# Substitutions in a nanobody against Theileria parva TCTP

Our starting design was a nanobody set against the translationally-controlled tumor protein (TCTP) homolog of Theileria parva, with its three binding loops, CDR1 to CDR3, gathered around a target loop and the helix after it. Every structure and outcome here came from a computer model's assessment of the interface, and none was measured.

Target sequence: MKVYKDLYSNDEVCSDAYDHHDPFDNADLSSVAFEVKTSKVPKGEEDYGIGYNDEEGADQMNVDPNVEMVVDVVDKFGLQSLSLTKKDYSSYIRKYIQRLVATLQEKNPERVEPFKTTVSDFVKHVLANFEDFEFYVGESLDYEAGLVYAYYKGEEVSPRLVFLKDGLVEERY

Starting nanobody: QLQLVESGGGLVQPGGSLRLSCAASGFPFKLYGMAWVRQPHGKGLEYIATISPLSSDTYYSDSVKGRFTISRDNAKNTLYLQMNSLKPEDTAMYYCARLGIKRIDEIDYKGQGTQVTVSS

Structure prediction before any mutation:
Amino acid sequence: MKVYKDLYSNDEVCSDAYDHHDPFDNADLSSVAFEVKTSKVPKGEEDYGIGYNDEEGADQMNVDPNVEMVVDVVDKFGLQSLSLTKKDYSSYIRKYIQRLVATLQEKNPERVEPFKTTVSDFVKHVLANFEDFEFYVGESLDYEAGLVYAYYKGEEVSPRLVFLKDGLVEERY
Amino acid sequence: QLQLVESGGGLVQPGGSLRLSCAASGFPFKLYGMAWVRQPHGKGLEYIATISPLSSDTYYSDSVKGRFTISRDNAKNTLYLQMNSLKPEDTAMYYCARLGIKRIDEIDYKGQGTQVTVSS
């Protein structure tokens, strides 16, 4: 099992228990980001993406109706909601990308130009659709580290979460 | 326990200045937008200033714009209001308020307030 930790805060924010999709159904952005589909689960349930079927939901799993339902990834990794204005995000993301570029320049300089090109398109998409996004930070509340981007696809009742790959490190357990 | 504790109010002459402080505890302050609102005696609440979590976005009502400055220190969990060129019309109870995460234009918690009185 692989856990994804924020490169700067060291917060655990996701794992390979959740299938990766192209962010926003856009394969061109897959070089900088991945998307996971979340599910509503009873609070404190088991960890390993034993997803309730999206079409049949938690009611097929004999769930006690008095049990609180939570978003699986958010609950599992202690992700915390962050209320950002568009100006807050614009200031944040400029600094964050500069920080990632500096890290890449030192550790993997051949990655820098492809990253800058594609992440620019990622940011344009977020800004163009800013009202559709909600944001999370890791459990340490370090909002200078990476964000988790949330949006609702179609009529889904649980959000899609999007992560910038270059801000994560993988750890095998 | 969620708390917002205002301080720095008092009696001041017209043209004077005051600096209000609000100590926040019991919640992750840096994740929330914050506001100062005031209530003159016998009147309703007036939003006078707001500030976003990262301080990049501020709002001021026309009645205070140019005279008041909202700021925050996320490391100290403290909200501030610098009030300059005070007028008798600024006399009110001043409240520190936390704004909602989902509805960022709504107050979800308000402190007890601190009185500001501007008179000769």

Numbering ran sequentially along each chain, without an antibody scheme. In CDR1, Lys30 lay against target Leu141 and Tyr143, and Leu31 against target Leu82. In CDR2, Ser52, Ser56 and the backbone of Leu54 hydrogen-bonded to Asp88 on the target helix. CDR3 reached target Ser83 through Ile101, while framework Asn74 hydrogen-bonded to target Tyr143. Each trial began from the best design so far, which we will call the working design.

## Trial 1: p.Ser55Asn

We began in CDR2 with p.Ser55Asn, which left predicted affinity essentially unchanged. Serine only brushed target Asp88, and asparagine did likewise, so the longer polar side chain apparently found no useful partner. Elsewhere, binder Lys102 gained a salt bridge to target Glu134, while binder Ile101 lost its backbone hydrogen bond to target Ser83. The starting nanobody remained the working design.

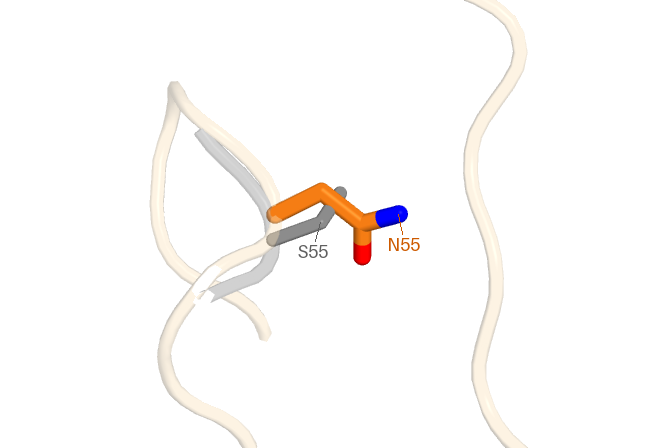
The p.Ser55Asn site, with the old side chain gray and the new one orange; target residues, blue in close-ups, were too distant to draw here. Each close-up shows one of several predicted models, with close polar atoms joined by dashes; the text goes by what most predictions agree on, which may be fewer bonds.

## Trial 2: p.Leu31His, p.Leu54Arg and p.Ser56Glu

Together, p.Leu31His, p.Leu54Arg and p.Ser56Glu were predicted to destabilize the complex severely. Binder Leu31 had rested on target Leu82, binder Leu54 on target Leu84, Asp88 and Tyr143, and binder Ser56 had hydrogen-bonded to that same aspartate. The variant could not be placed reliably, so its contacts were unknown. Removing hydrophobic leucines or bringing a negative charge near target Asp88 could each have been costly. None was kept.

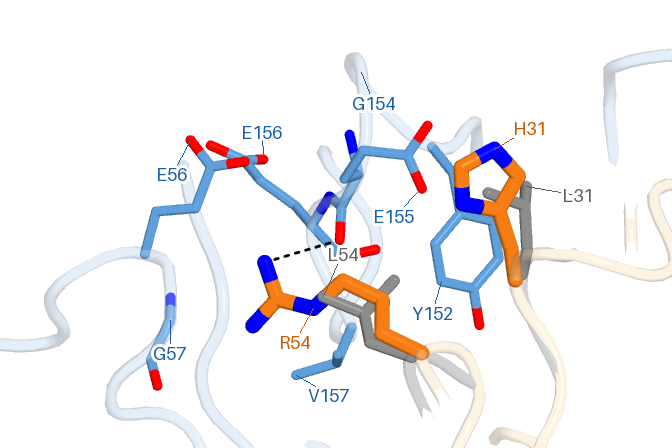
The p.Leu54Arg and p.Leu31His sites, with the old binder overlaid on the new pose, near target residues including Glu56, Tyr152 and Glu155.

## Trial 3: p.Asp57Ser

Predicted affinity was lower with p.Asp57Ser. This CDR2 aspartate had lain against target Thr85 and Lys87, whereas the serine variant had no dependable placement. A negative charge beside that lysine may have helped to position the loop. Asp57 stayed.

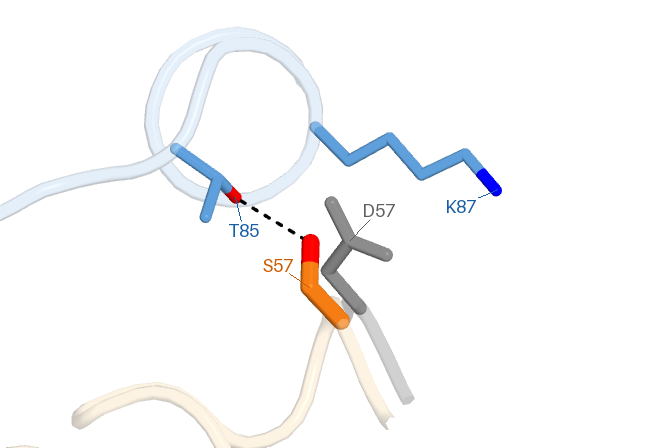
The p.Asp57Ser site with target Thr85 and Lys87.

## Trial 4: p.Gly33Gln, p.Ser55Leu and p.Ile104Tyr

Next came p.Gly33Gln, p.Ser55Leu and p.Ile104Tyr, one in each binding loop, and predicted affinity was higher. Glycine had made no consistent contact, while glutamine grazed target Ser83 and Thr85. Leucine, like serine, only skimmed target Asp88. Tyrosine kept isoleucine's faint touch on target Ser83 and added one on Glu131.

Such light contacts explained little. The benefit may have been indirect, since binder Leu31 now reached target Val137, binder Pro53 met target Leu82, and binder Lys102 formed a salt bridge with target Glu134. All three substitutions entered the working design, their separate contributions unresolved.

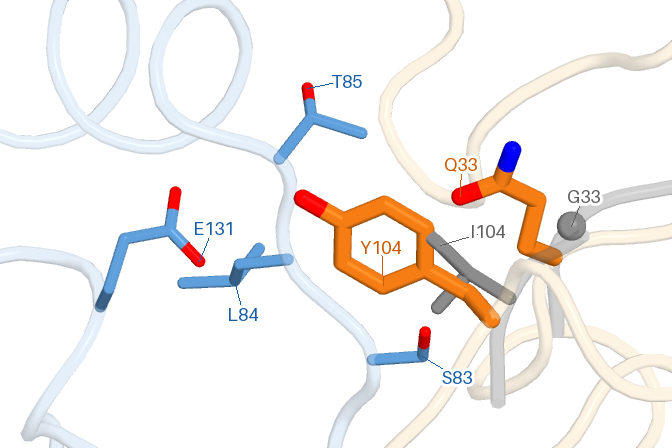
The p.Ile104Tyr and p.Gly33Gln sites with target Ser83, Leu84, Thr85 and Glu131.

## Trial 5: p.Leu31Asn

Back in CDR1, p.Leu31Asn gave a far lower predicted affinity. Leucine had nestled among target Leu82, Val137 and Leu141, its backbone hydrogen-bonded to that of target Ser83. With asparagine, no trustworthy arrangement emerged. The two side chains are similar in size, so the likely problem was a polar amide facing a hydrophobic patch. Leu31 was retained.

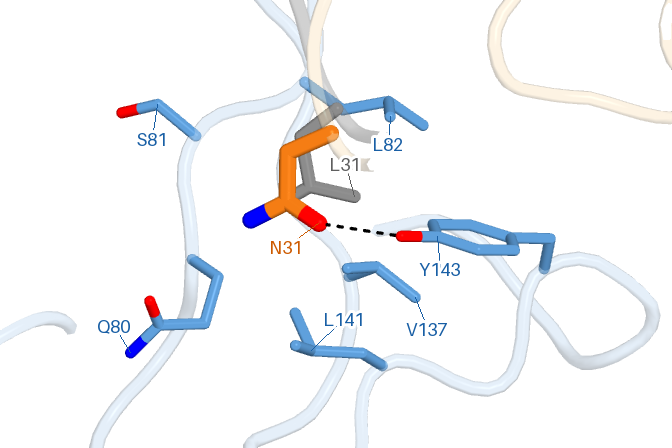
The p.Leu31Asn site with target residues including Leu82, Val137, Leu141 and Tyr143.

## Trial 6: p.Tyr32Phe and p.Pro53Thr

The pair p.Tyr32Phe and p.Pro53Thr was predicted to stabilize the complex. At binder position 32, either ring made only glancing contact with target Ser83. In CDR2, proline had leaned on target Leu82 and Ser83; threonine kept the leucine contact and hydrogen-bonded to target Asp88 and the Ser83 backbone.

Nearby, binder Gln33 gained a hydrogen bond to target Ser83 and binder Leu55 settled against target Lys87, although binder Ser56 lost contacts with the helix. Threonine's hydroxyl, which proline lacks, offered a plausible explanation, but neither substitution was tested alone. Both were carried forward.

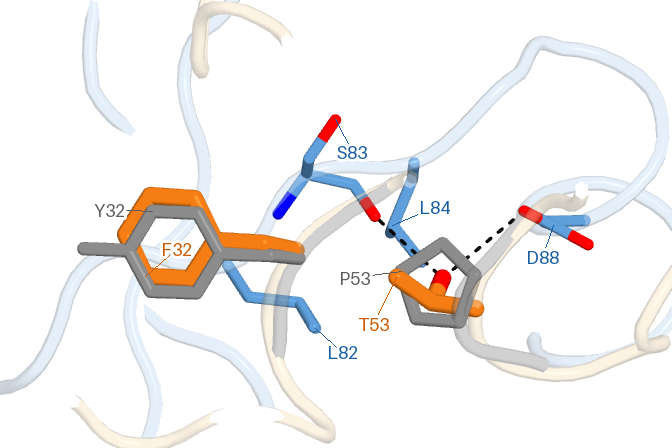
The p.Pro53Thr and p.Tyr32Phe sites with target Leu82, Ser83, Leu84 and Asp88.

## Trial 7: p.Lys102Arg

In CDR3, p.Lys102Arg made no appreciable difference to predicted affinity. Lysine had lain against target Glu134, while arginine, though also positive, found no lasting partner. Binder Ile101 lost its packing along target Ser81 to Ser83, but binder Arg103 gained a hydrogen bond to the backbone of target Glu131, and binder Leu31 gained contact with target Leu141. Perhaps these shifts cancelled. The working design kept Lys102.

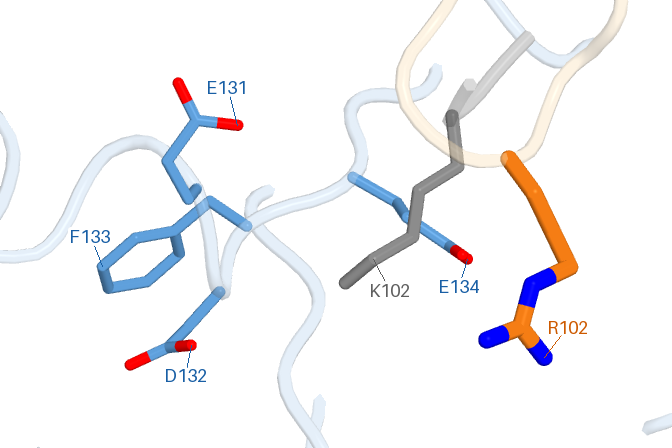
The p.Lys102Arg site with target Glu131, Asp132, Phe133 and Glu134.

## Trial 8: p.Phe32His and p.Thr53Leu

With p.Phe32His and p.Thr53Leu, predicted affinity was much lower. Histidine, like phenylalanine, scarcely reached target Ser83. Leucine sat against target Leu82 and Ser83 but could not reproduce threonine's hydrogen bonds, and binder Gln33 lost its hydrogen bond to target Ser83 too. This suggested that a bulky nonpolar group fitted position 53 poorly, though the histidine may have contributed. Both substitutions were dropped.

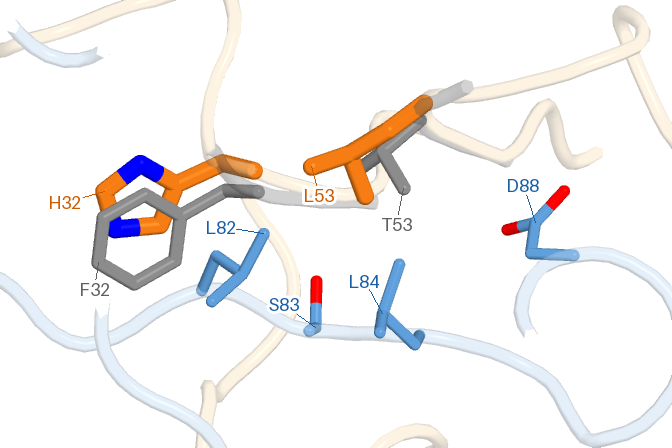
The p.Thr53Leu and p.Phe32His sites with target Leu82, Ser83, Leu84 and Asp88.

## Trial 9: p.Gly100Ala

Adding a methyl group in CDR3, through p.Gly100Ala, was predicted to stabilize the complex slightly. Both residues merely grazed target Ser83, but binder Lys102 gained a salt bridge to target Glu134. Alanine restricts the backbone more than glycine and may have steadied the loop. It joined the working design.

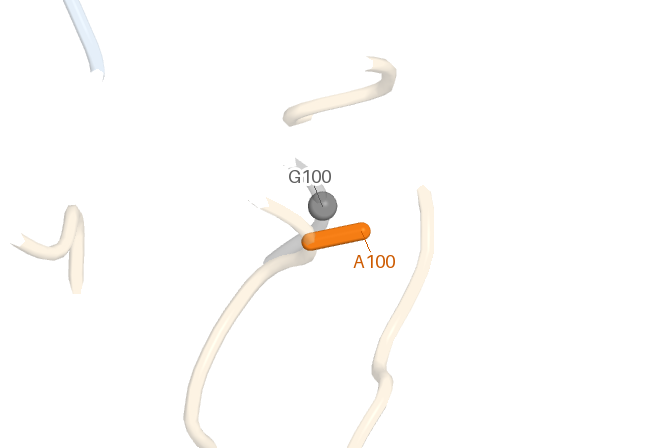
The p.Gly100Ala site, with no target residue near enough to draw.

## Trial 10: p.Ile101Lys

One position along, p.Ile101Lys was predicted to destabilize the complex. Isoleucine had covered target Ser81, Leu82 and Ser83. Lysine packed only against Ser81, although its backbone hydrogen-bonded to Ser83, and the salt bridge from binder Lys102 to target Glu134 disappeared. New hydrogen bonds elsewhere apparently could not make up for that bridge and the branched hydrophobic side chain. Ile101 stayed.

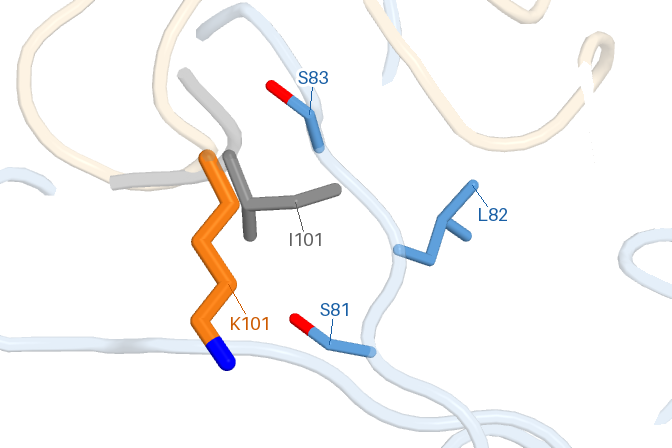
The p.Ile101Lys site with target Ser81, Leu82 and Ser83.

## Trial 11: p.Ser52Thr

The CDR2 substitution p.Ser52Thr brought a higher predicted affinity. Serine and threonine both hydrogen-bonded to target Asp88, so the local contact did not explain the difference. Farther away, binder Pro28 met target Leu141, binder Leu31 reached target Gln80, and the backbone of binder Ile101 hydrogen-bonded to target Ser83. The extra methyl may have adjusted how the loops sat while preserving the hydroxyl. Thr52 was adopted.

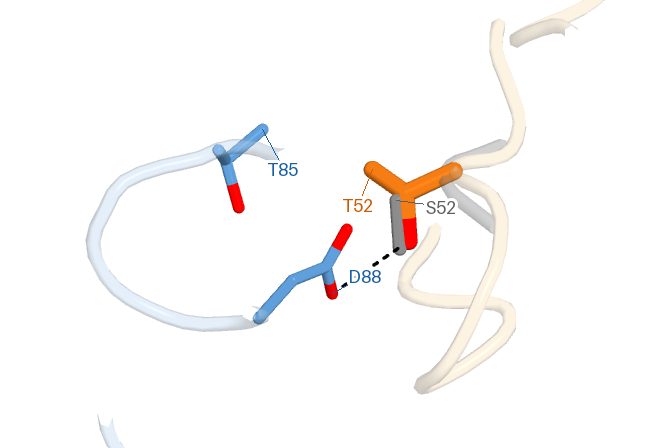
The p.Ser52Thr site with target Thr85 and Asp88.

## Trial 12: p.Lys30Ile

Predicted affinity came out lower for p.Lys30Ile in CDR1. Isoleucine still lay against target Leu141 and Tyr143, but lacked lysine's hydrogen bond to the Leu141 backbone. Binder Pro28 also lost contact with target Leu141, and binder Leu31 with target Gln80 and Val137. Lysine's amino group may therefore have tethered this edge of the interface, and the working design kept it.

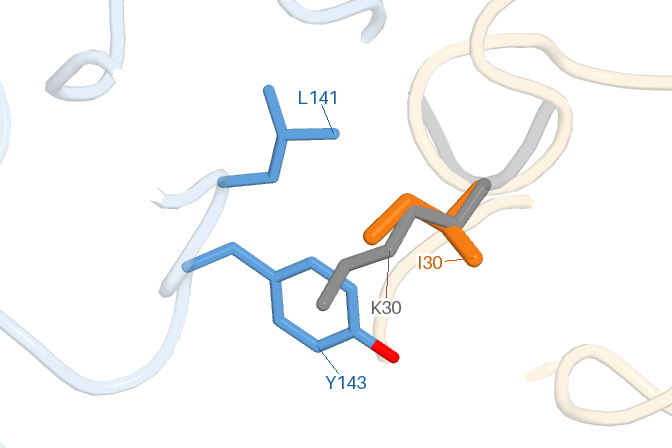
The p.Lys30Ile site with target Leu141 and Tyr143.

## Trial 13: p.Thr52Asn, p.Thr53Ser and p.Leu55His

Three CDR2 substitutions, p.Thr52Asn, p.Thr53Ser and p.Leu55His, were together predicted to destabilize the complex greatly. Both threonines had hydrogen-bonded to target Asp88, and the leucine had stretched along target Lys87, Asp88 and Ser91. The variant's position was too uncertain to assign contacts. All the new side chains could form hydrogen bonds, so shape probably mattered too, though no single substitution could be blamed. None was carried forward.

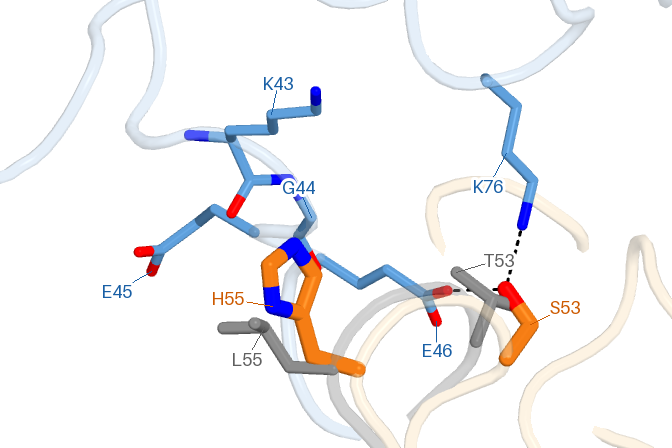
The p.Thr53Ser and p.Leu55His sites, with the old binder overlaid on the new pose, near target residues including Lys43, Glu45, Glu46 and Lys76.

## Trial 14: p.Gln33Val

After p.Gln33Val in CDR1, predicted affinity held about level. Glutamine's hydrogen bond to target Ser83 gave way to a light touch from valine, while binder Tyr104 gained packing against target Leu84 and a hydrogen bond to its backbone. Glutamine's bond seemed either dispensable or compensated. Gln33 remained.

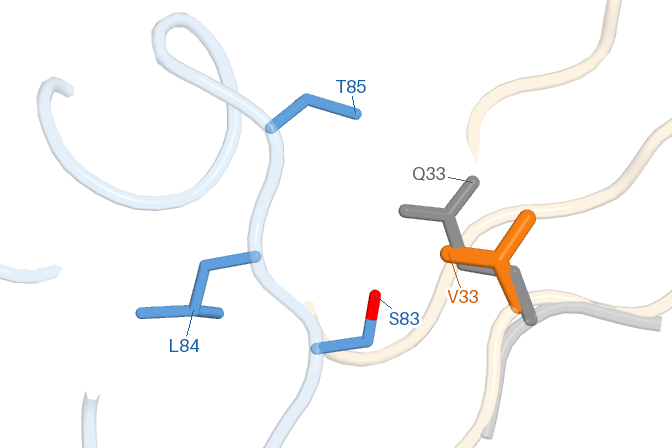
The p.Gln33Val site with target Ser83, Leu84 and Thr85.

## The final design and what the target favored

The best design was the one from trial 11, with a predicted affinity far higher than at the start and a confidently modelled interface. It carried p.Tyr32Phe, p.Gly33Gln, p.Ser52Thr, p.Pro53Thr, p.Ser55Leu, p.Gly100Ala and p.Ile104Tyr.

Final nanobody: QLQLVESGGGLVQPGGSLRLSCAASGFPFKLFQMAWVRQPHGKGLEYIATITTLLSDTYYSDSVKGRFTISRDNAKNTLYLQMNSLKPEDTAMYYCARLAIKRYDEIDYKGQGTQVTVSS

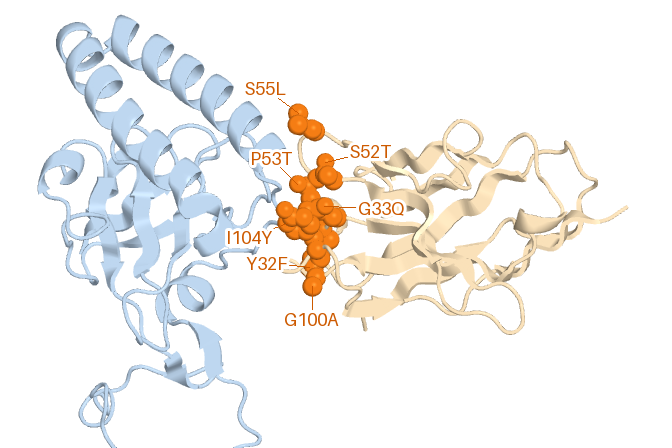
The whole final complex, with the target pale blue, the binder pale orange and the side chains that differed from the start as orange spheres.

So what did this target want? The predictions favored hydrophobic side chains at binder positions 31 and 101: leucine on the target patch of Leu82, Val137, Leu141 and Tyr143, and isoleucine along target Ser81 to Ser83. At binder position 30 they favored lysine, which could both pack and donate a hydrogen bond. Facing target Asp88, they favored threonines at binder positions 52 and 53, with binder Asp57 pairing with target Lys87. Binder Leu55 lay along that helix, though its benefit was never isolated, and alanine at position 100 helped slightly.

Binder positions 33 and 102 tolerated valine and arginine, respectively. The predictions argued against polar or charged replacements at 31 and 101, and against losing the donor at 30 or the acid at 57. Less certainly, because the substitutions came in groups, they also argued against bulk at binder position 53 and new charges at 54 and 56, close to target Asp88.